Nanobody variants against an SH3b domain-containing protein

The target is an SH3b domain-containing protein from Hyphomicrobiales.

Target sequence, possibly a single domain of the protein: MTATRLGLLTAALATCLLSTPAFAQNRCAVTDPTGTPLNIRETPNGEIIGRVSNGAGIRVMNTSFDERGRPWALISPRGRNHVVGWVYREFVSCY

Starting nanobody, numbered sequentially rather than by an antibody scheme: EVQLLESGGGEVQPGGSLRLSCAASGFLLRPIYSSWYRQAPGKQREWVSVIAESGSAYYAESVKGRFTISRDNAKNTLYLQMSSLRAEDTAVYYCAKTVLRSPDLPLHYWGQGTLVTVKP

All structures and effects on binding described here come from computational prediction, and none has been measured at the bench.

1. Mutating the nanobody's Val50 to Leu and Tyr58 to Leu, both in CDR2, is predicted to be deleterious. In the parent, Tyr58 rests against target Pro44 and Trp86, while Val50 grazes target Leu74. The mutant cannot be placed reliably. Losing the aromatic ring or crowding position 50 could be responsible, and the starting design remains the parent.

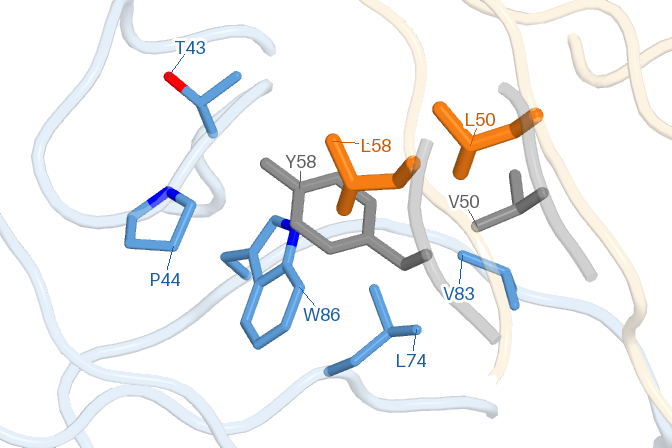
Val50 to Leu and Tyr58 to Leu, with old side chains in gray, new ones in orange, and target residues including Pro44, Leu74 and Trp86 in blue. In every panel, a dashed line is a polar contact in that particular model; the description keeps to bonds found in a majority of the models.

2. Thr98 to Val, in CDR3, is disfavored by the calculation. The threonine hydrogen-bonds to the backbone of target Val83. Valine has a similar shape without the hydroxyl, suggesting that polarity matters here, but the mutant's placement is too uncertain to blame that particular bond.

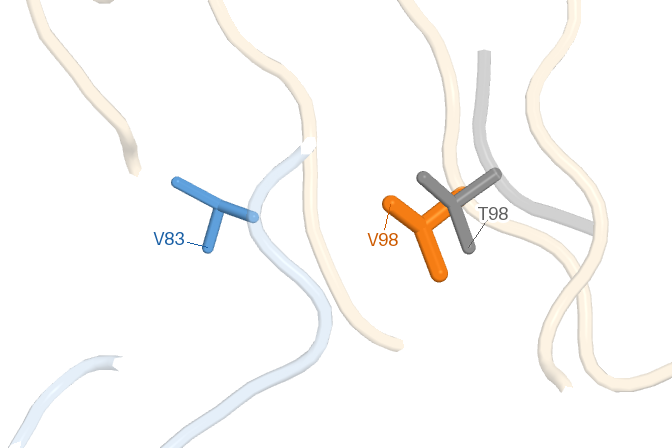
Thr98 to Val beside target Val83.

3. With Ala52 to Leu in CDR2 and Arg101 to Lys in CDR3, the design is predicted to bind worse. Ala52 sits against target Glu42, whereas Arg101 has no consistent partner. Leucine may be too bulky for that spot, though no dependable model of the complex emerges to confirm it.

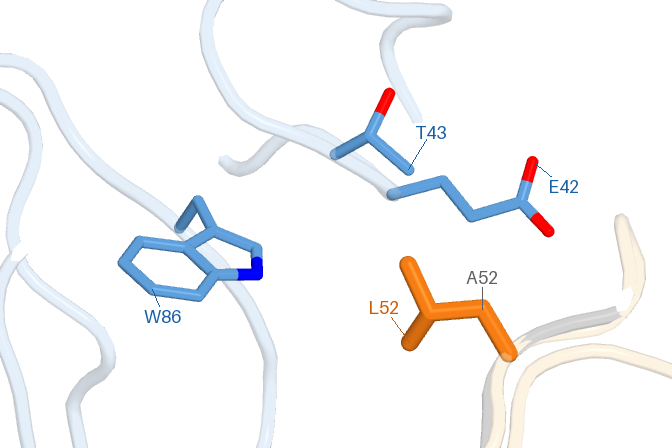
Ala52 to Leu, overlaid on the parent's pose, with target Glu42, Thr43 and Trp86.

4. Ala52 to Pro with Arg101 to Gly is predicted to be neutral, so the parent stays. Proline keeps the contact with target Glu42 and reaches Thr43, while position 101 remains unengaged. The binder's Tyr37 loses touch with target Asn81, and Thr98 loses its bond to target Val83. A compact residue seems acceptable at 52.

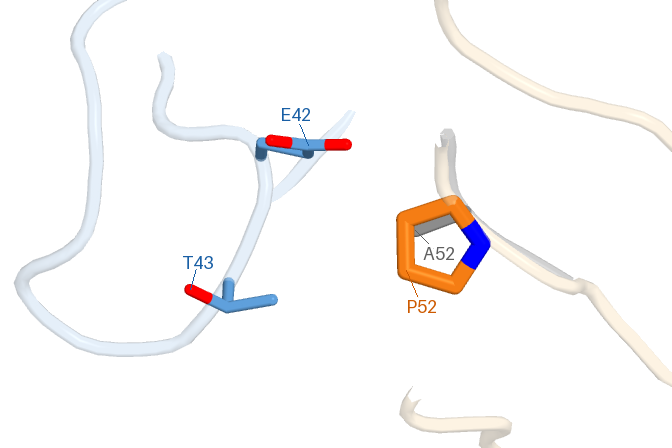
Ala52 to Pro next to target Glu42 and Thr43.

5. Glu53 to Lys in CDR2 with Leu100 to Arg in CDR3 is strongly favored by the calculation, and this design becomes the parent. Glu53 holds a negative charge near target Glu42, and lysine removes that likely repulsion while preserving the backbone hydrogen bond. Arg100 lies against target Ile49, where Leu100 had no stable contact. The binder's His108 also gains a bond to the target's Val83 backbone as Thr98 loses its own. Charge relief is a plausible cause, but the mutations are not separated here.

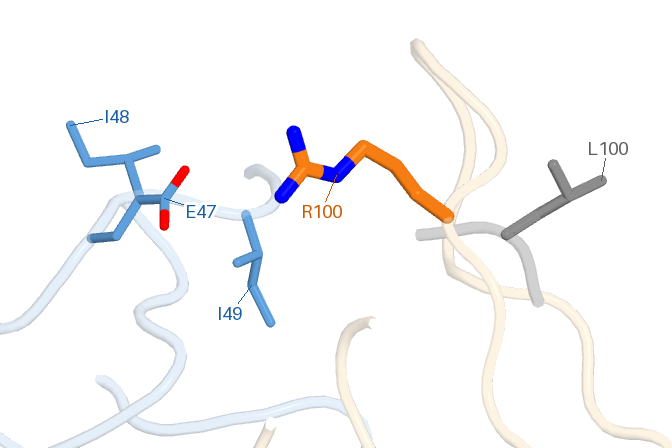
Leu100 to Arg with target Glu47, Ile48 and Ile49.

6. Combining Tyr33 to Trp and Ser35 to Asp in CDR1 is predicted to be severely damaging. Tyr33 hydrogen-bonds to the target's Glu42 backbone and touches its Ile49 and Gly85, while Ser35 lies at the edge of target Val83. The mutant finds no convincing binding position. An oversized ring or a carboxylate beside a hydrophobic side chain could each explain that.

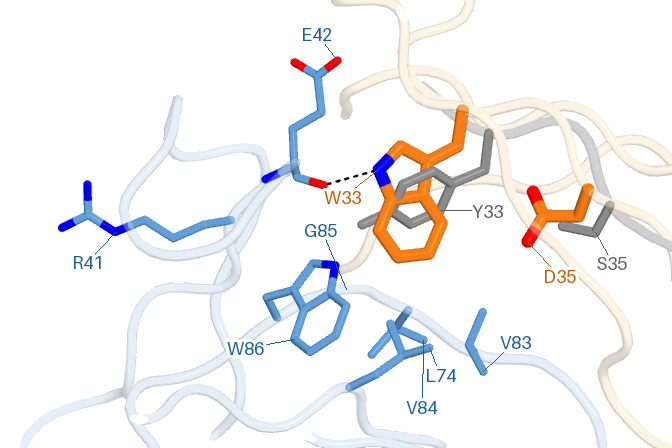
Tyr33 to Trp and Ser35 to Asp among target residues including Glu42, Val83 and Gly85.

7. The design carrying Ser35 to Thr and, in CDR3, His108 to Pro is predicted to bind worse. His108 leans on target His82 and hydrogen-bonds to both it and the target's Val83 backbone. Proline, which cannot donate a hydrogen bond, keeps none of this, and nearby Pro106 comes off target Val84. Thr35 makes no lasting contact and may share the blame.

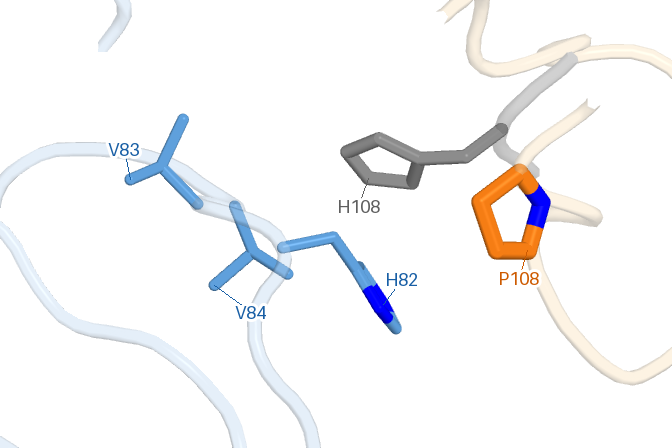
His108 to Pro with target His82, Val83 and Val84.

8. Ala52 to Asn plus His108 to Glu is heavily disfavored by the calculation. A larger polar residue replaces the alanine against target Glu42, and an acid replaces the ring against target His82. Either could disrupt the fit, and the resulting model is too uncertain to tell which does.

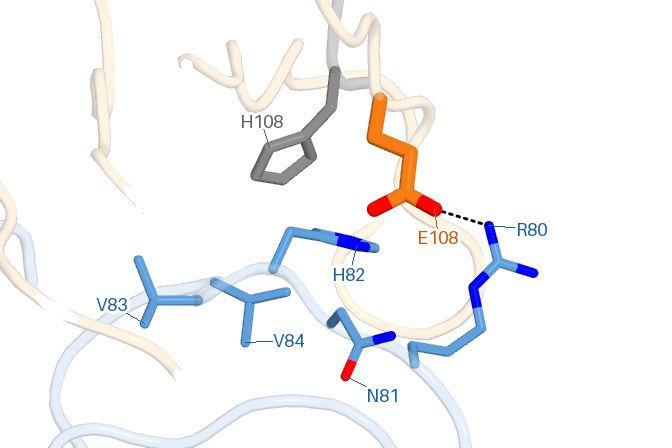
His108 to Glu along the target stretch from Arg80 to Val84.

9. Ser54 to Tyr in CDR2 and Pro106 to Ile in CDR3 are predicted to be tolerated together, but are not kept. Position 54 gives up its backbone hydrogen bond to target Glu42, and position 106 trades packing against target Val84 for a glancing contact with Ile49. A new bond from Arg100 to the target's Ile48 backbone may help offset these losses.

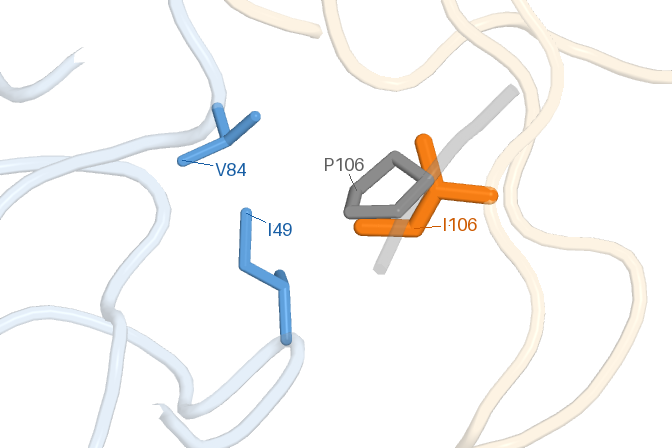
Pro106 to Ile with target Ile49 and Val84.

10. Ile32 to Gly with Tyr33 to Leu, both in CDR1, is predicted to be beneficial and gives the new parent. Position 32 lets go of target Ile49, and Leu33 retains contact with target Glu42 and Ile49 without tyrosine's hydrogen bond. The gains appear in CDR3: Arg101 pairs backbone to backbone with target Ile49, and Thr98 regains its bond to target Val83 and touches Val84. A slimmer CDR1 may let CDR3 settle against the target's strands, though neither mutation can be credited alone.

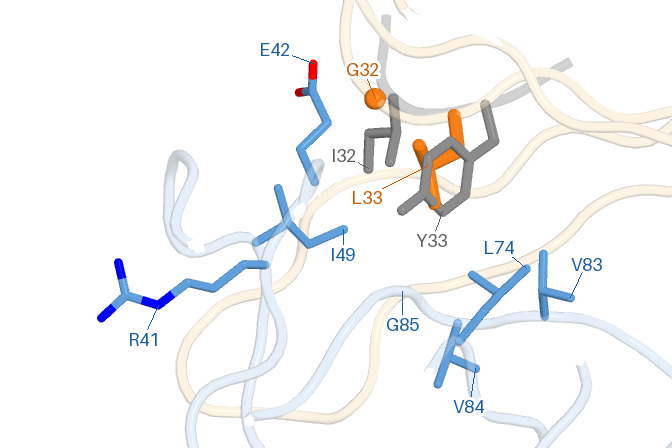
Ile32 to Gly and Tyr33 to Leu near target Glu42, Ile49 and Val84.

11. Tyr58 to Phe with Arg100 to Leu is predicted to bind about as well as the parent, which is retained. Phenylalanine keeps the contacts with target Pro44 and Trp86 and adds Ser64, so the hydroxyl looks dispensable. Leu100 touches target Ile49 and Val84 but lacks arginine's bond to Ile48. CDR3 also loses backbone bonds to target Ile49 and Arg51, perhaps balanced by the extra packing.

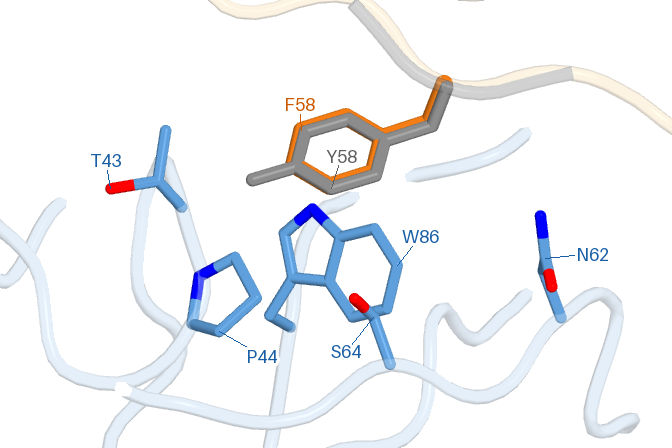
Tyr58 to Phe with target Pro44, Ser64 and Trp86.

12. Lys53 to Ser, on its own, is predicted to be advantageous and is carried forward. Serine keeps the backbone hydrogen bond to target Glu42 and adds one from its side chain. A short, well-placed hydroxyl seems to suit this glutamate better than a long, flexible positive side chain. Farther away, the binder's Leu105 gains contact with target Pro77 and loses its backbone bond to target Arg51.

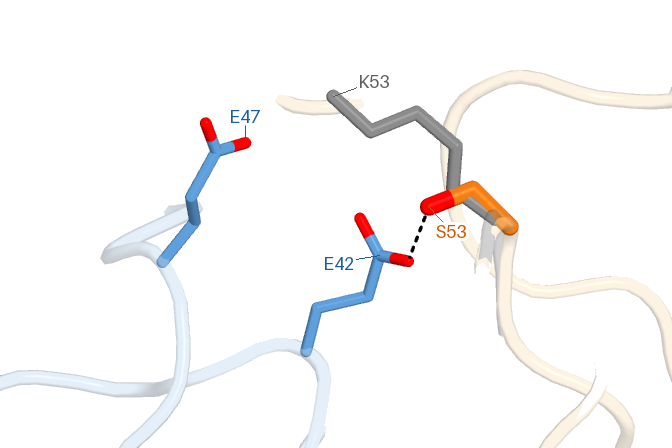
Lys53 to Ser near target Glu42 and Glu47.

13. With Tyr58 to Met and His108 to Leu, the design is predicted to bind much worse. Methionine touches target Trp86 and Asn62 but no longer Pro44 or Ser64. Leucine still meets target His82 but cannot hydrogen-bond to it. The binder's Leu33, Trp47 and Ala52 also shed contacts, suggesting a wider loosening that either mutation might cause.

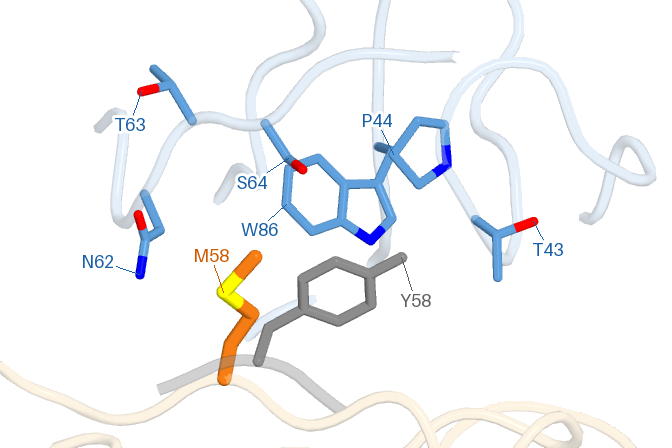
Tyr58 to Met with target Pro44, Asn62, Ser64 and Trp86.

14. His108 to Thr alone is predicted to be neutral and is not adopted. Like histidine, threonine both touches target His82 and hydrogen-bonds to it. The position therefore appears to need a suitably placed polar group more than a ring.

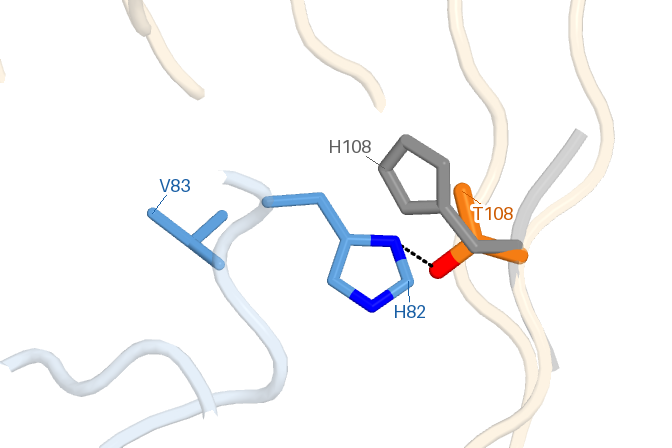
His108 to Thr beside target His82 and Val83.

15. Leu105 to Ile, in CDR3, is neither favored nor disfavored by the calculation, leaving the parent unchanged. Leucine nestles against target Val52 and Pro77. Isoleucine instead meets target Val84 and forms a backbone bond with target Arg51, apparently an even exchange.

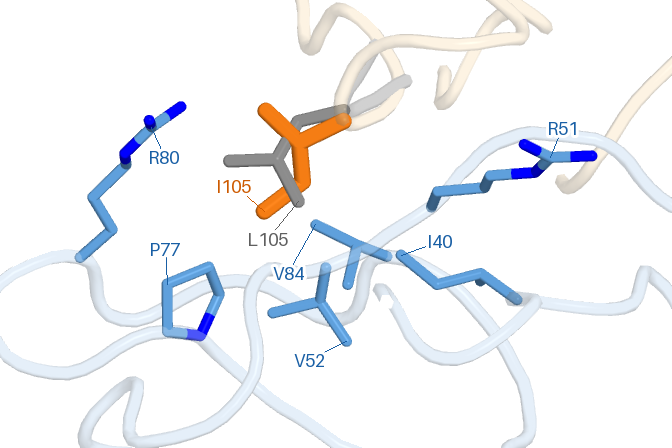
Leu105 to Ile among target Arg51, Val52, Pro77 and Val84.

16. Pairing Ser54 to Thr with His108 to Tyr is predicted to be deleterious. Either residue at 54 only skims target Glu42 and Thr43. Tyr108 touches target Arg80 and His82 but lacks the hydrogen bond to His82, and Tyr58 slips off target Ser64. The missing bond is a reasonable suspect, although Tyr108 is not tested alone.

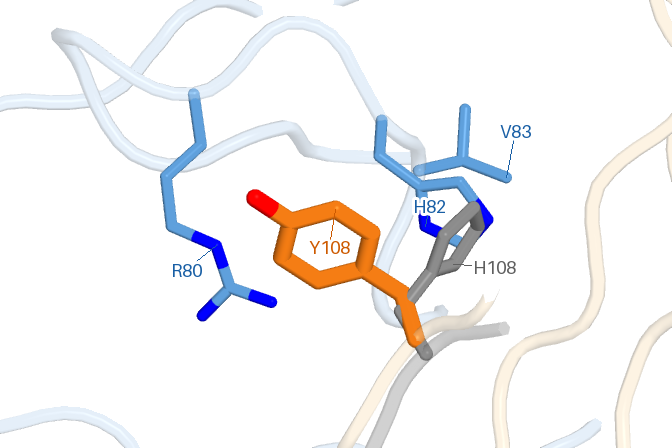
His108 to Tyr with target Arg80, His82 and Val83.

17. Ser54 to Asp with Leu105 to Ile is predicted to be tolerated, without displacing the parent. Ile105 again bonds to the target's Arg51 backbone, here touching Pro77 and Val84. Since that mutation alone makes little difference in design 15, Asp54 seems harmless too, perhaps because its contact with target Glu42 is so marginal.

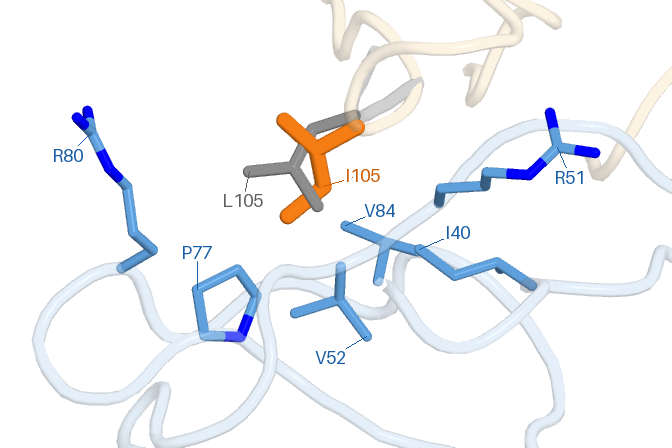
Leu105 to Ile with target Ile40, Arg51, Pro77 and Val84.

18. The single mutation Arg101 to Leu is disfavored by the calculation. Binder positions 101 and 102 both lose their backbone pairing with target Ile49, and Thr98 disengages from target Val83 and Val84. Arginine binds through its backbone, so its side chain probably acts indirectly, by supporting the loop's shape. That would fit glycine being tolerated in design 4, where this position is not yet engaged.

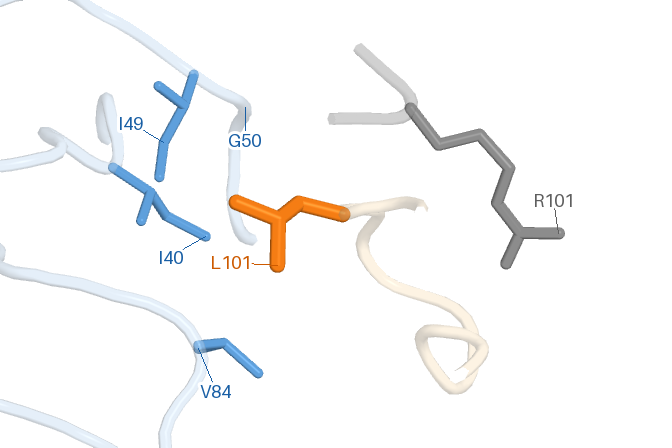
Arg101 to Leu, with the parent overlaid on the new pose, near target Ile40, Ile49, Gly50 and Val84.

The best design overall is design 12, which is predicted to bind far better than the start and has a confidently modelled interface. Its net mutations are Ile32 to Gly, Tyr33 to Leu, Glu53 to Ser and Leu100 to Arg.

Final sequence: EVQLLESGGGEVQPGGSLRLSCAASGFLLRPGLSSWYRQAPGKQREWVSVIASSGSAYYAESVKGRFTISRDNAKNTLYLQMSSLRAEDTAVYYCAKTVRRSPDLPLHYWGQGTLVTVKP

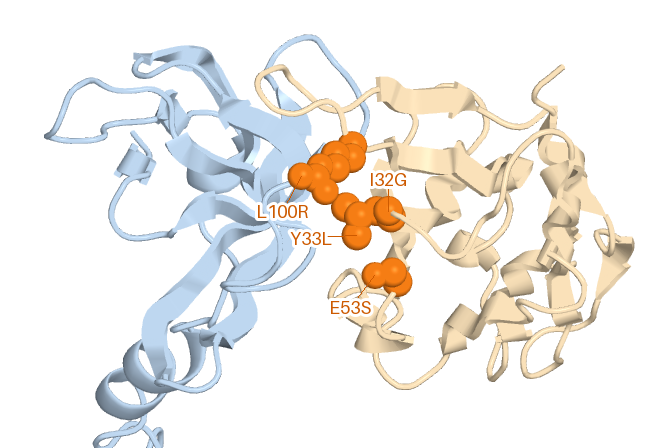
The final complex, with the target in pale blue, the nanobody in pale orange, and side chains that differ from the start as orange spheres.

Around the target's Glu42 loop, the predictions favor a compact residue at binder position 52 and a short hydrogen-bond donor at 53, with serine preferred to lysine and glutamate best avoided. Position 54 is permissive. At 58 they favor an aromatic ring, Tyr or Phe, against target Pro44 and Trp86. In CDR1, the smaller Gly32 and Leu33 are favored as a pair.

In the best model, CDR3 pairs its backbone with the target strand at Ile49 and Arg51, while Leu105 and Pro106 cover neighboring hydrophobic residues. The predictions favor keeping Thr98 and Arg101, along with His or Thr at 108 to hydrogen-bond with target His82. Position 100 appears to accept Arg or Leu against target Ile49. The framework also contributes, although it is never varied: Tyr37 meets target His82 and Val83, and Trp47 covers target Met61, Leu74 and Val83.

Beyond valine at 98 and leucine at 101, the calculation disfavors designs with Leu or Asn at 52, Leu or Met at 58, Trp33 with Asp35, or Pro, Glu, Leu or Tyr at 108. These further warnings all come from paired mutations, so each is less certain on its own.